The target is a PEPxxWA-CTERM sorting domain-containing protein from Sphingomonas aliaeris. Its site combines hydrophobic strand residues such as Ile82, Ile107 and Ile137, loops bearing Glu103, Phe113, Asp130 and Asn140, and the helical residue Glu55.

Target sequence: MKMMNKALLGAAVAVSALSAATPALATVYVVNRTIGGASVIGTITTDSTIGVIREGNITDFSLTFDGSAGPLTANKATGTTIVVGSALVASATEMTFDYSSSENGLILGMNDFSAFLCSVSVDISCTGGDKGVTQIIYNNAAFIQPLTGVQAFATVATAAVPEPATWGMMIAGFGVMGAALRTRRRTMKVAFG

Starting antibody Fv, the first parent sequence: VH: EVQLVQSGGGLVQPGRSLRLSCTASGFTSRNYQESWVRQAPGKGLEWVGFILLILGRVTTEYAASVKGRFTISRDDSKSIAYLQMNSLKTEDTAVYYCTRYEDYITYWGQGTLVTVSS VL: DVVMTQSPLSLPVTPGEPASISCRSSQSYLNSKGKSLLDWYLQKPGQSPQLLIYLVSTRFSGVPDRFSGSGSGTDFTLKISRVEAEDVGVYYCMQSNFYKPPTFGPGTKVDIK

Residues are numbered sequentially along each chain. All structures and effects described here were computed, and none was confirmed by experiment.

## Mutant 1

The substitutions were heavy-chain Tyr104→Phe and light-chain Tyr29→Arg/Phe98→Asp. Tyr104 had touched target Gly128 and hydrogen-bonded to Asp130, while Tyr29 and Phe98 lay against target Asn140 and Thr127, respectively. The predicted effect on binding was strongly negative. Phe104 lost the hydrogen bond, Arg29 still met target Asn140, and Asp98 bonded to target Thr127 and Gly128. These new bonds may not have repaid the loss of two light-chain rings.

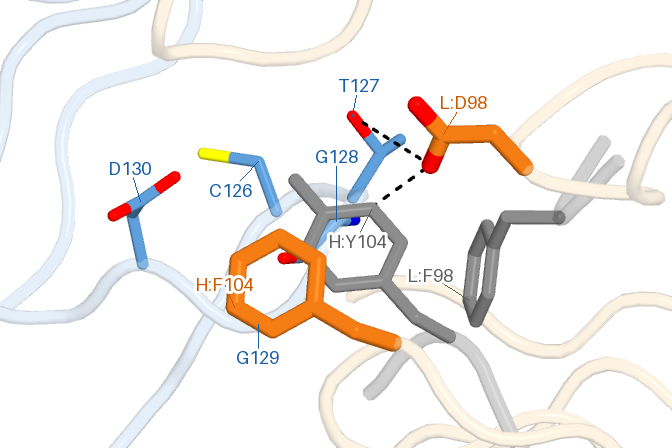
Light-chain Phe98→Asp and heavy-chain Tyr104→Phe near target residues 126–130, with old side chains gray, new ones orange and the target blue. These views use one predicted model apiece and draw its polar contacts as dashes; the text follows the consensus of the predictions, so the two can differ.

## Mutant 2

Heavy-chain Leu55→Pro accompanied light-chain Phe98→Glu/Tyr99→Met. Leu55 had nestled among target Ile82, residues 105–107 and Ile124; Phe98 touched target Thr127, as did Tyr99, which also reached Phe113, Phe116 and Ile137. The set made for a far worse predicted binder. No reliable bound arrangement emerged, plausibly because both chains lost hydrophobic anchors together.

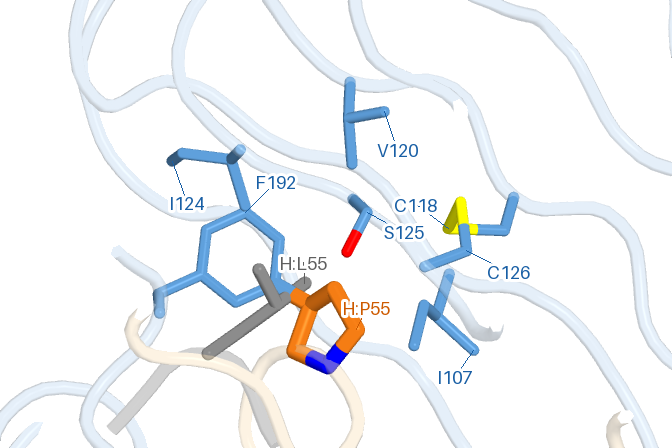
Heavy-chain Leu55→Pro with target Ile107, Val120 and Ile124.

## Mutant 3

Heavy-chain Asn31→Gly came with light-chain Tyr29→Phe/Asn31→Ile. Heavy-chain Asn31 had bonded to the target Ser125 backbone, Tyr29 met target Asn140, and light-chain Asn31 grazed target Ala142. The complex was predicted to be less stable. The light-chain replacements kept their contacts, but Gly31 made none, and light-chain Ser32 lost its bond to target Asp130, a possible contributor.

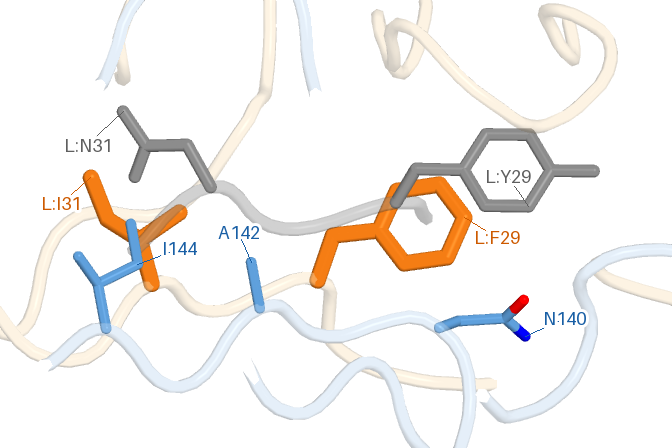
Light-chain Tyr29→Phe/Asn31→Ile with target Asn140, Ala142 and Ile144.

## Mutant 4

This mutant paired heavy-chain Asn31→Asp, at the bond to target Ser125, with light-chain Val56→Ala, which lacked steady contact. Predicted binding was enhanced, and it became the parent sequence. Asp31 only brushed target Ser125, Ala56 stayed clear, and heavy-chain Tyr104 lost its bond to target Asp130. The contacts did not explain the gain.

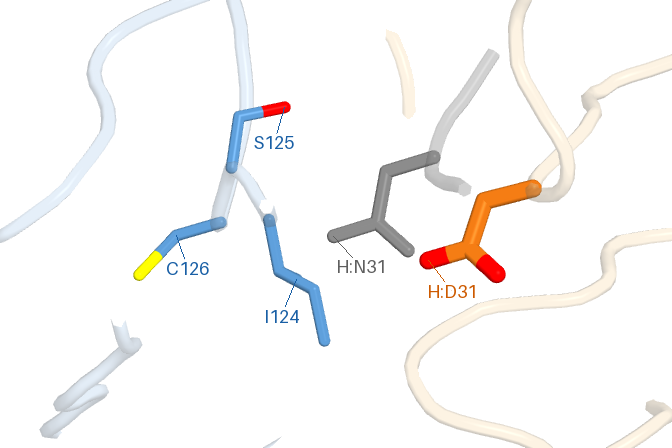
Heavy-chain Asn31→Asp with target Ile124, Ser125 and Cys126.

## Mutant 5

Heavy-chain Leu52→Met/Arg57→Leu joined light-chain Asn31→Ile. Leu52 had rested on target Phe113, Arg57 formed a salt bridge with target Glu55 and contacted Thr81 and Ile82, and Asn31 grazed target Ala142. The modelled effect on binding was sharply negative. The antibody shifted, Met52 scarcely reached target Phe113, and Leu57 kept only target Ile82. Losing the charge pair probably contributed.

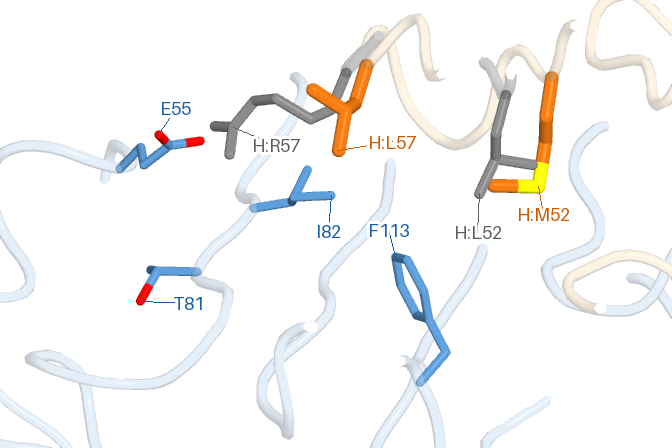
Heavy-chain Leu52→Met/Arg57→Leu with target Glu55, Thr81, Ile82 and Phe113.

## Mutant 6

Heavy-chain Arg30→Glu was combined with light-chain Ser32→Arg/Phe98→Tyr. Arg30 had paired with target Glu103, Ser32 contacted target Asp130 and Ile144, and Phe98 met target Thr127. The result was a much worse binder in the prediction. Arg32 gained a salt bridge to target Asp130 and Tyr98 held its contact, but Glu30 disengaged, perhaps repelled by target Glu103.

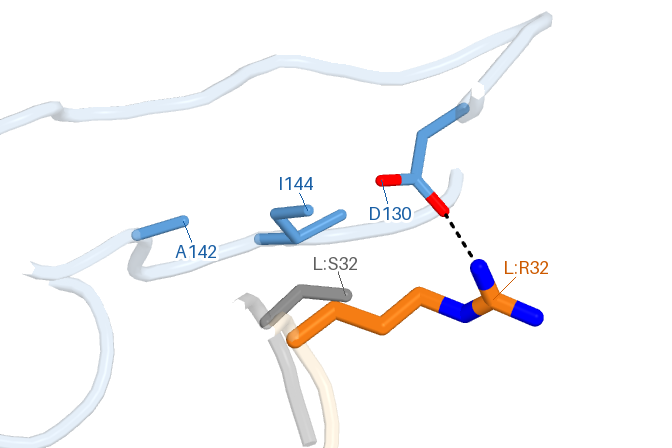
Light-chain Ser32→Arg with target Asp130, Ala142 and Ile144.

## Mutant 7

The substitutions were heavy-chain Phe50→Tyr/Asp103→Gly and light-chain Ser28→Ala/Pro101→Val. Asp103 had skimmed target Gly128 and Gly129, Ser28 skimmed target Asn139 and Asn140, and the others made no steady contact. The modelled complex was less stable. The antibody shifted and Gly103 lost its faint contacts. Adding glycine and removing proline may have loosened the loops.

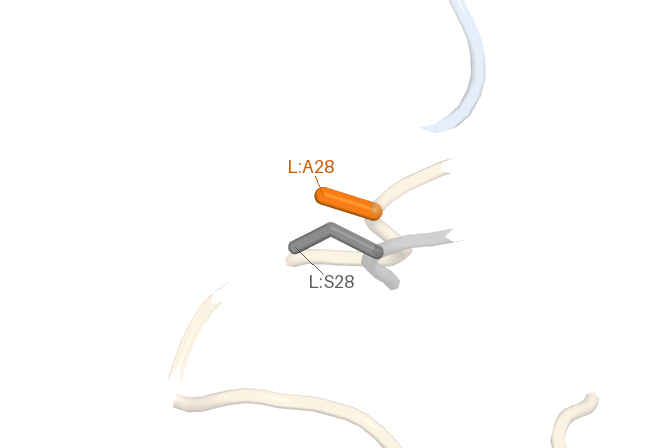
Light-chain Ser28→Ala, with no target residue near enough to draw.

## Mutant 8

Heavy-chain Leu55→Trp, in the hydrophobic patch around target Ile107, accompanied light-chain Tyr29→Asn/Ser32→His. Tyr29 had touched target Asn140, and Ser32 target Asp130 and Ile144. Predicted binding was greatly diminished. Trp55 and His32 both reached more residues, but the antibody moved, Asn29 disengaged, and light-chain Leu30 lost its backbone bonds to target Asn140 and Ala142. Local gains apparently came at the expense of overall fit.

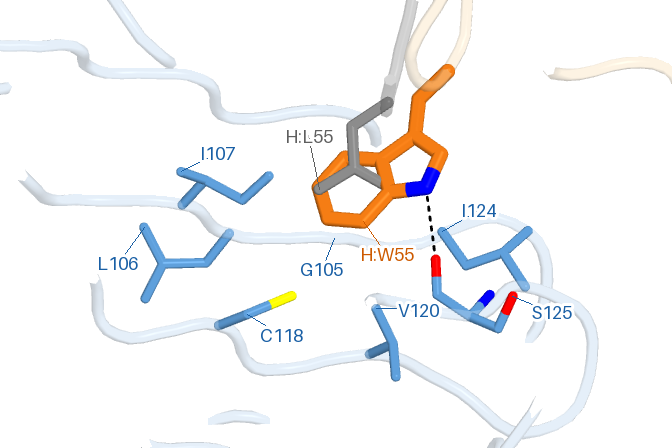
Heavy-chain Leu55→Trp with target residues 105–107, Val120 and Ile124.

## Mutant 9

Heavy-chain Ile54→Leu was paired with light-chain Lys100→Gly. Ile54 had lain against target Ile107 and Phe113, and Lys100 bonded to target Ser114 and the Asp112 backbone. The computed effect on binding was negative. Leu54 kept both contacts, whereas Gly100 made none and neighboring Tyr99 lost target Ile137, suggesting that the lysine helped secure its loop.

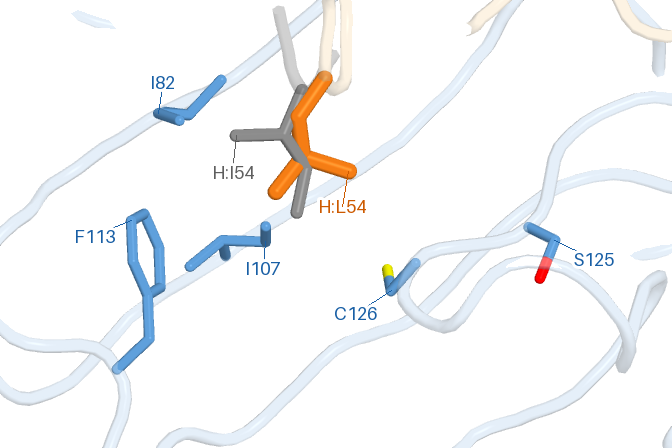
Heavy-chain Ile54→Leu with target Ile82, Ile107 and Phe113.

## Mutant 10

Heavy-chain Arg57→Asn, at the salt bridge to target Glu55, came with light-chain Leu30→Tyr, whose backbone bonded to target Asn140 and Ala142. Together they made for a worse predicted binder. Tyr30 preserved those bonds, but Asn57 retained only target Ile82, and light-chain Lys100 lost its bond to target Asp112. The missing salt bridge was again a likely cost.

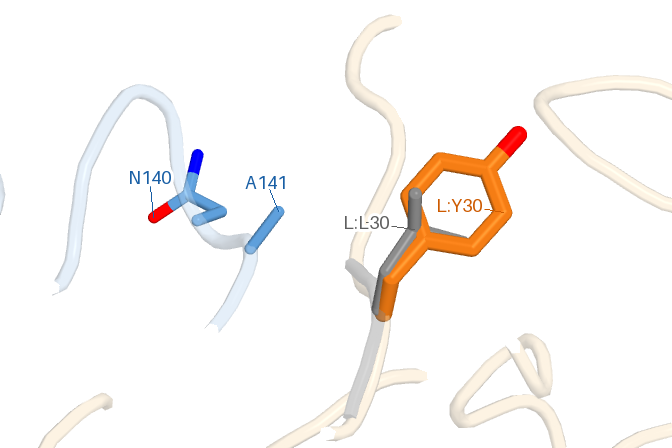
Light-chain Leu30→Tyr with target Asn140 and Ala141.

## Mutant 11

Heavy-chain Arg30→Gly/Leu52→Trp/Leu55→Trp/Arg57→Lys replaced the residues facing target Glu103, Phe113, Ile107 and Glu55, respectively. The complex was expected to be less stable. Trp52 kept its contact and Trp55 spread further, but the antibody shifted and both salt bridges vanished. Lys57 missed target Glu55 despite its charge, so arginine's reach and shape may have mattered.

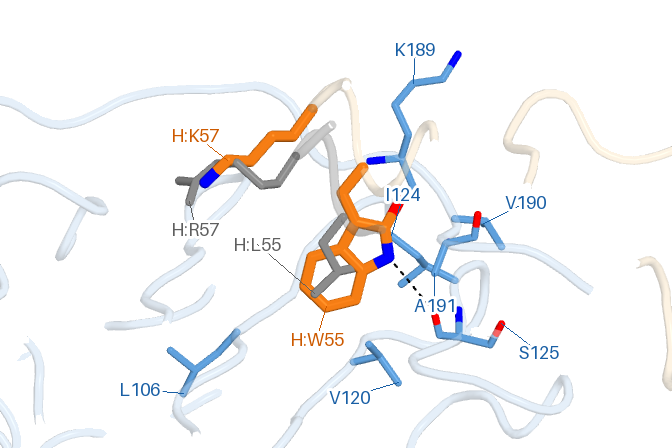
Heavy-chain Leu55→Trp/Arg57→Lys with target Leu106, Val120 and Ile124.

## Mutant 12

In light-chain Tyr29→Glu/Asn31→Ile/Pro101→Tyr, Tyr29 had rested on target Asn140, Asn31 grazed target Ala142, and Pro101 had no steady partner. Modelled binding was severely diminished. The antibody shifted, Glu29 hardly touched target Asn140, and Ile31 took over the backbone bonds of light-chain Leu30. The loop seemed to have slipped by one residue, also costing light-chain Gln27 its bond to target Asn140.

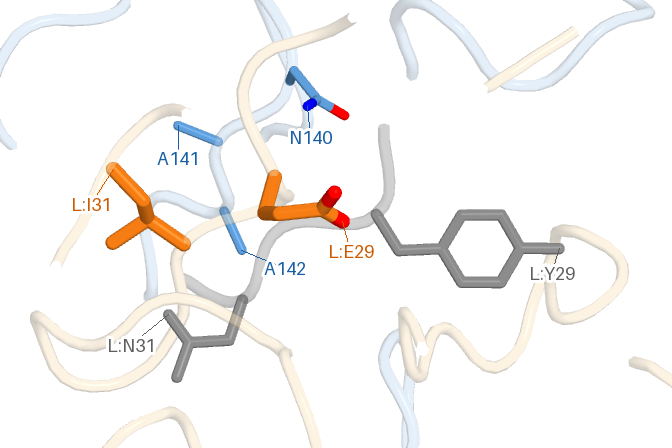
Light-chain Tyr29→Glu/Asn31→Ile with target Asn140, Ala141 and Ala142.

## Mutant 13

In heavy-chain Ser29→Glu/Leu53→Lys/Tyr104→Asp, only Tyr104 had held a steady contact, a hydrogen bond to the target Gly128 backbone. The predicted effect on binding was positive, and this became the parent sequence. Lys53 and Asp104 stayed off the target, while Glu29 formed a salt bridge with target Lys131. That added pair was a plausible source of the gain, though it was never tested alone.

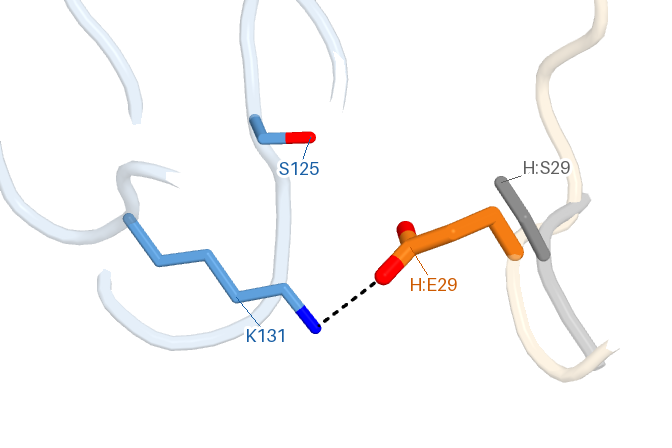
Heavy-chain Ser29→Glu with target Ser125 and Lys131.

## Mutant 14

Heavy-chain Leu55→Trp joined light-chain Tyr29→Gln/Asn31→Ile/Tyr99→Trp. Leu55 and Tyr99 had occupied the hydrophobic patches around target Ile107 and Phe116, while Tyr29 and Asn31 bordered target Asn140 and Ala142. The combination made for a far poorer modelled binder. The antibody docked differently: Trp55 broadened its contacts, Gln29 disengaged, and Trp99 left both target phenylalanines for Asn140 and Ala141. The bulkier rings may not have fitted the original arrangement.

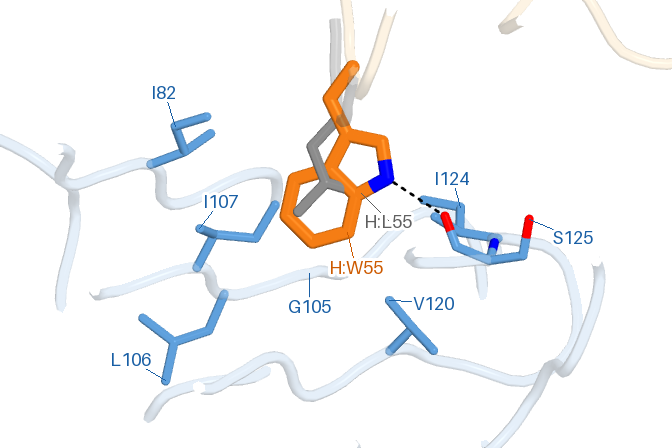
Heavy-chain Leu55→Trp with target Ile82, residues 105–107 and Ile124.

## Mutant 15

Heavy-chain Arg30→Ser, at the salt bridge to target Glu103, accompanied light-chain Leu30→Glu, at the backbone bonds to target Asn140 and Ala142. The complex was predicted to be about as stable as before, and the parent sequence was retained. Despite a shift, Glu30 kept those bonds. Ser30 made no contact, suggesting that this salt bridge was dispensable here.

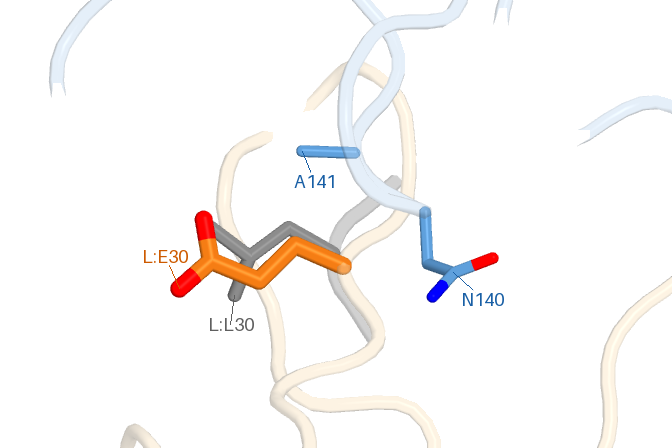
Light-chain Leu30→Glu with target Asn140 and Ala141.

## Mutant 16

Heavy-chain Gly56→Arg/Glu102→Asp came with light-chain Leu30→Lys/Asn97→Ala. Neither heavy-chain residue had steadily touched the target; Leu30 held the backbone bonds, and Asn97 grazed target Asn140. Predicted binding was enhanced, giving a new parent sequence. Arg56 paired with target Glu103 and lay against Ile124, while heavy-chain Ile54 and Leu55 reached target Cys126. Lys30 kept the backbone bonds, and Asp102 and Ala97 made no steady contact. The fuller heavy-chain contact probably helped.

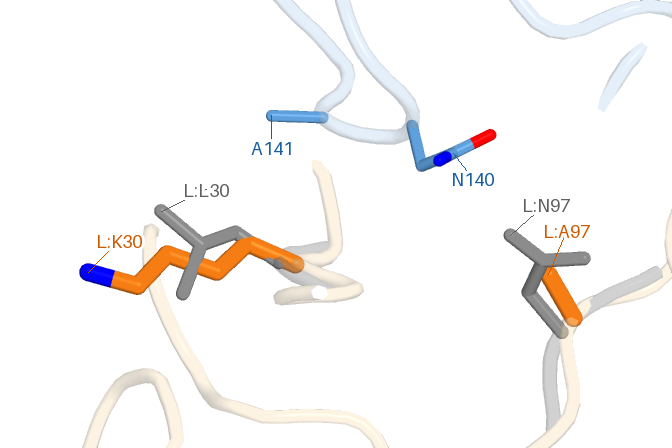
Light-chain Leu30→Lys/Asn97→Ala with target Asn140 and Ala141.

## What the target wants

Mutant 16 was the best design, with a confidently modelled interface and far better predicted binding than the start. It carried heavy-chain Ser29→Glu/Asn31→Asp/Leu53→Lys/Gly56→Arg/Glu102→Asp/Tyr104→Asp and light-chain Leu30→Lys/Val56→Ala/Asn97→Ala.

Final sequence: VH: EVQLVQSGGGLVQPGRSLRLSCTASGFTERDYQESWVRQAPGKGLEWVGFILKILRRVTTEYAASVKGRFTISRDDSKSIAYLQMNSLKTEDTAVYYCTRYDDDITYWGQGTLVTVSS VL: DVVMTQSPLSLPVTPGEPASISCRSSQSYKNSKGKSLLDWYLQKPGQSPQLLIYLASTRFSGVPDRFSGSGSGTDFTLKISRVEAEDVGVYYCMQSAFYKPPTFGPGTKVDIK

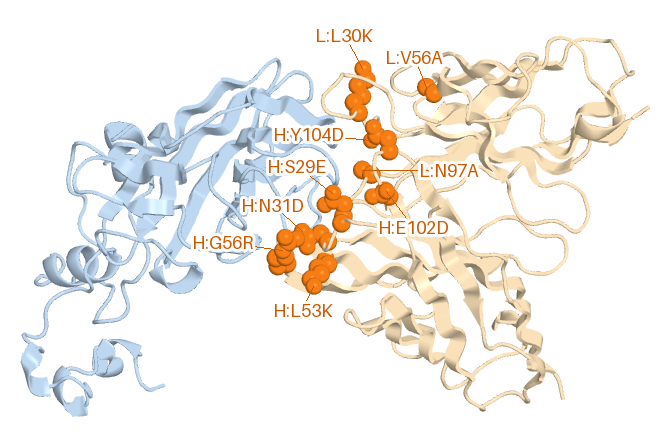
The final complex, with the target pale blue, the antibody pale orange and side chains differing from the start as orange spheres.

The predictions favored two hydrophobic anchors: aliphatic heavy-chain Leu52, Ile54 and Leu55 against target Ile82, Ile107 and Phe113, and aromatic light-chain Phe98 and Tyr99 against target Phe116, Thr127 and Ile137. Around these, they favored complementary charges, with heavy-chain Arg57 facing target Glu55, Arg56 facing target Glu103, and Glu29 facing target Lys131.

On the light chain, the favored designs kept Tyr29 against target Asn140, a small Ser32 bonded to target Asp130, and Lys100 bonded to target Asp112 and Ser114. Light-chain position 30 bonded through its backbone and appeared tolerant of varied side chains.

The predictions argued against proline or tryptophan at heavy-chain 55, acid at heavy-chain 30, isoleucine at light-chain 31, and replacing heavy-chain Arg57 or light-chain Tyr29, Phe98 and Tyr99. Because substitutions always came in groups, each of these preferences remains an inference.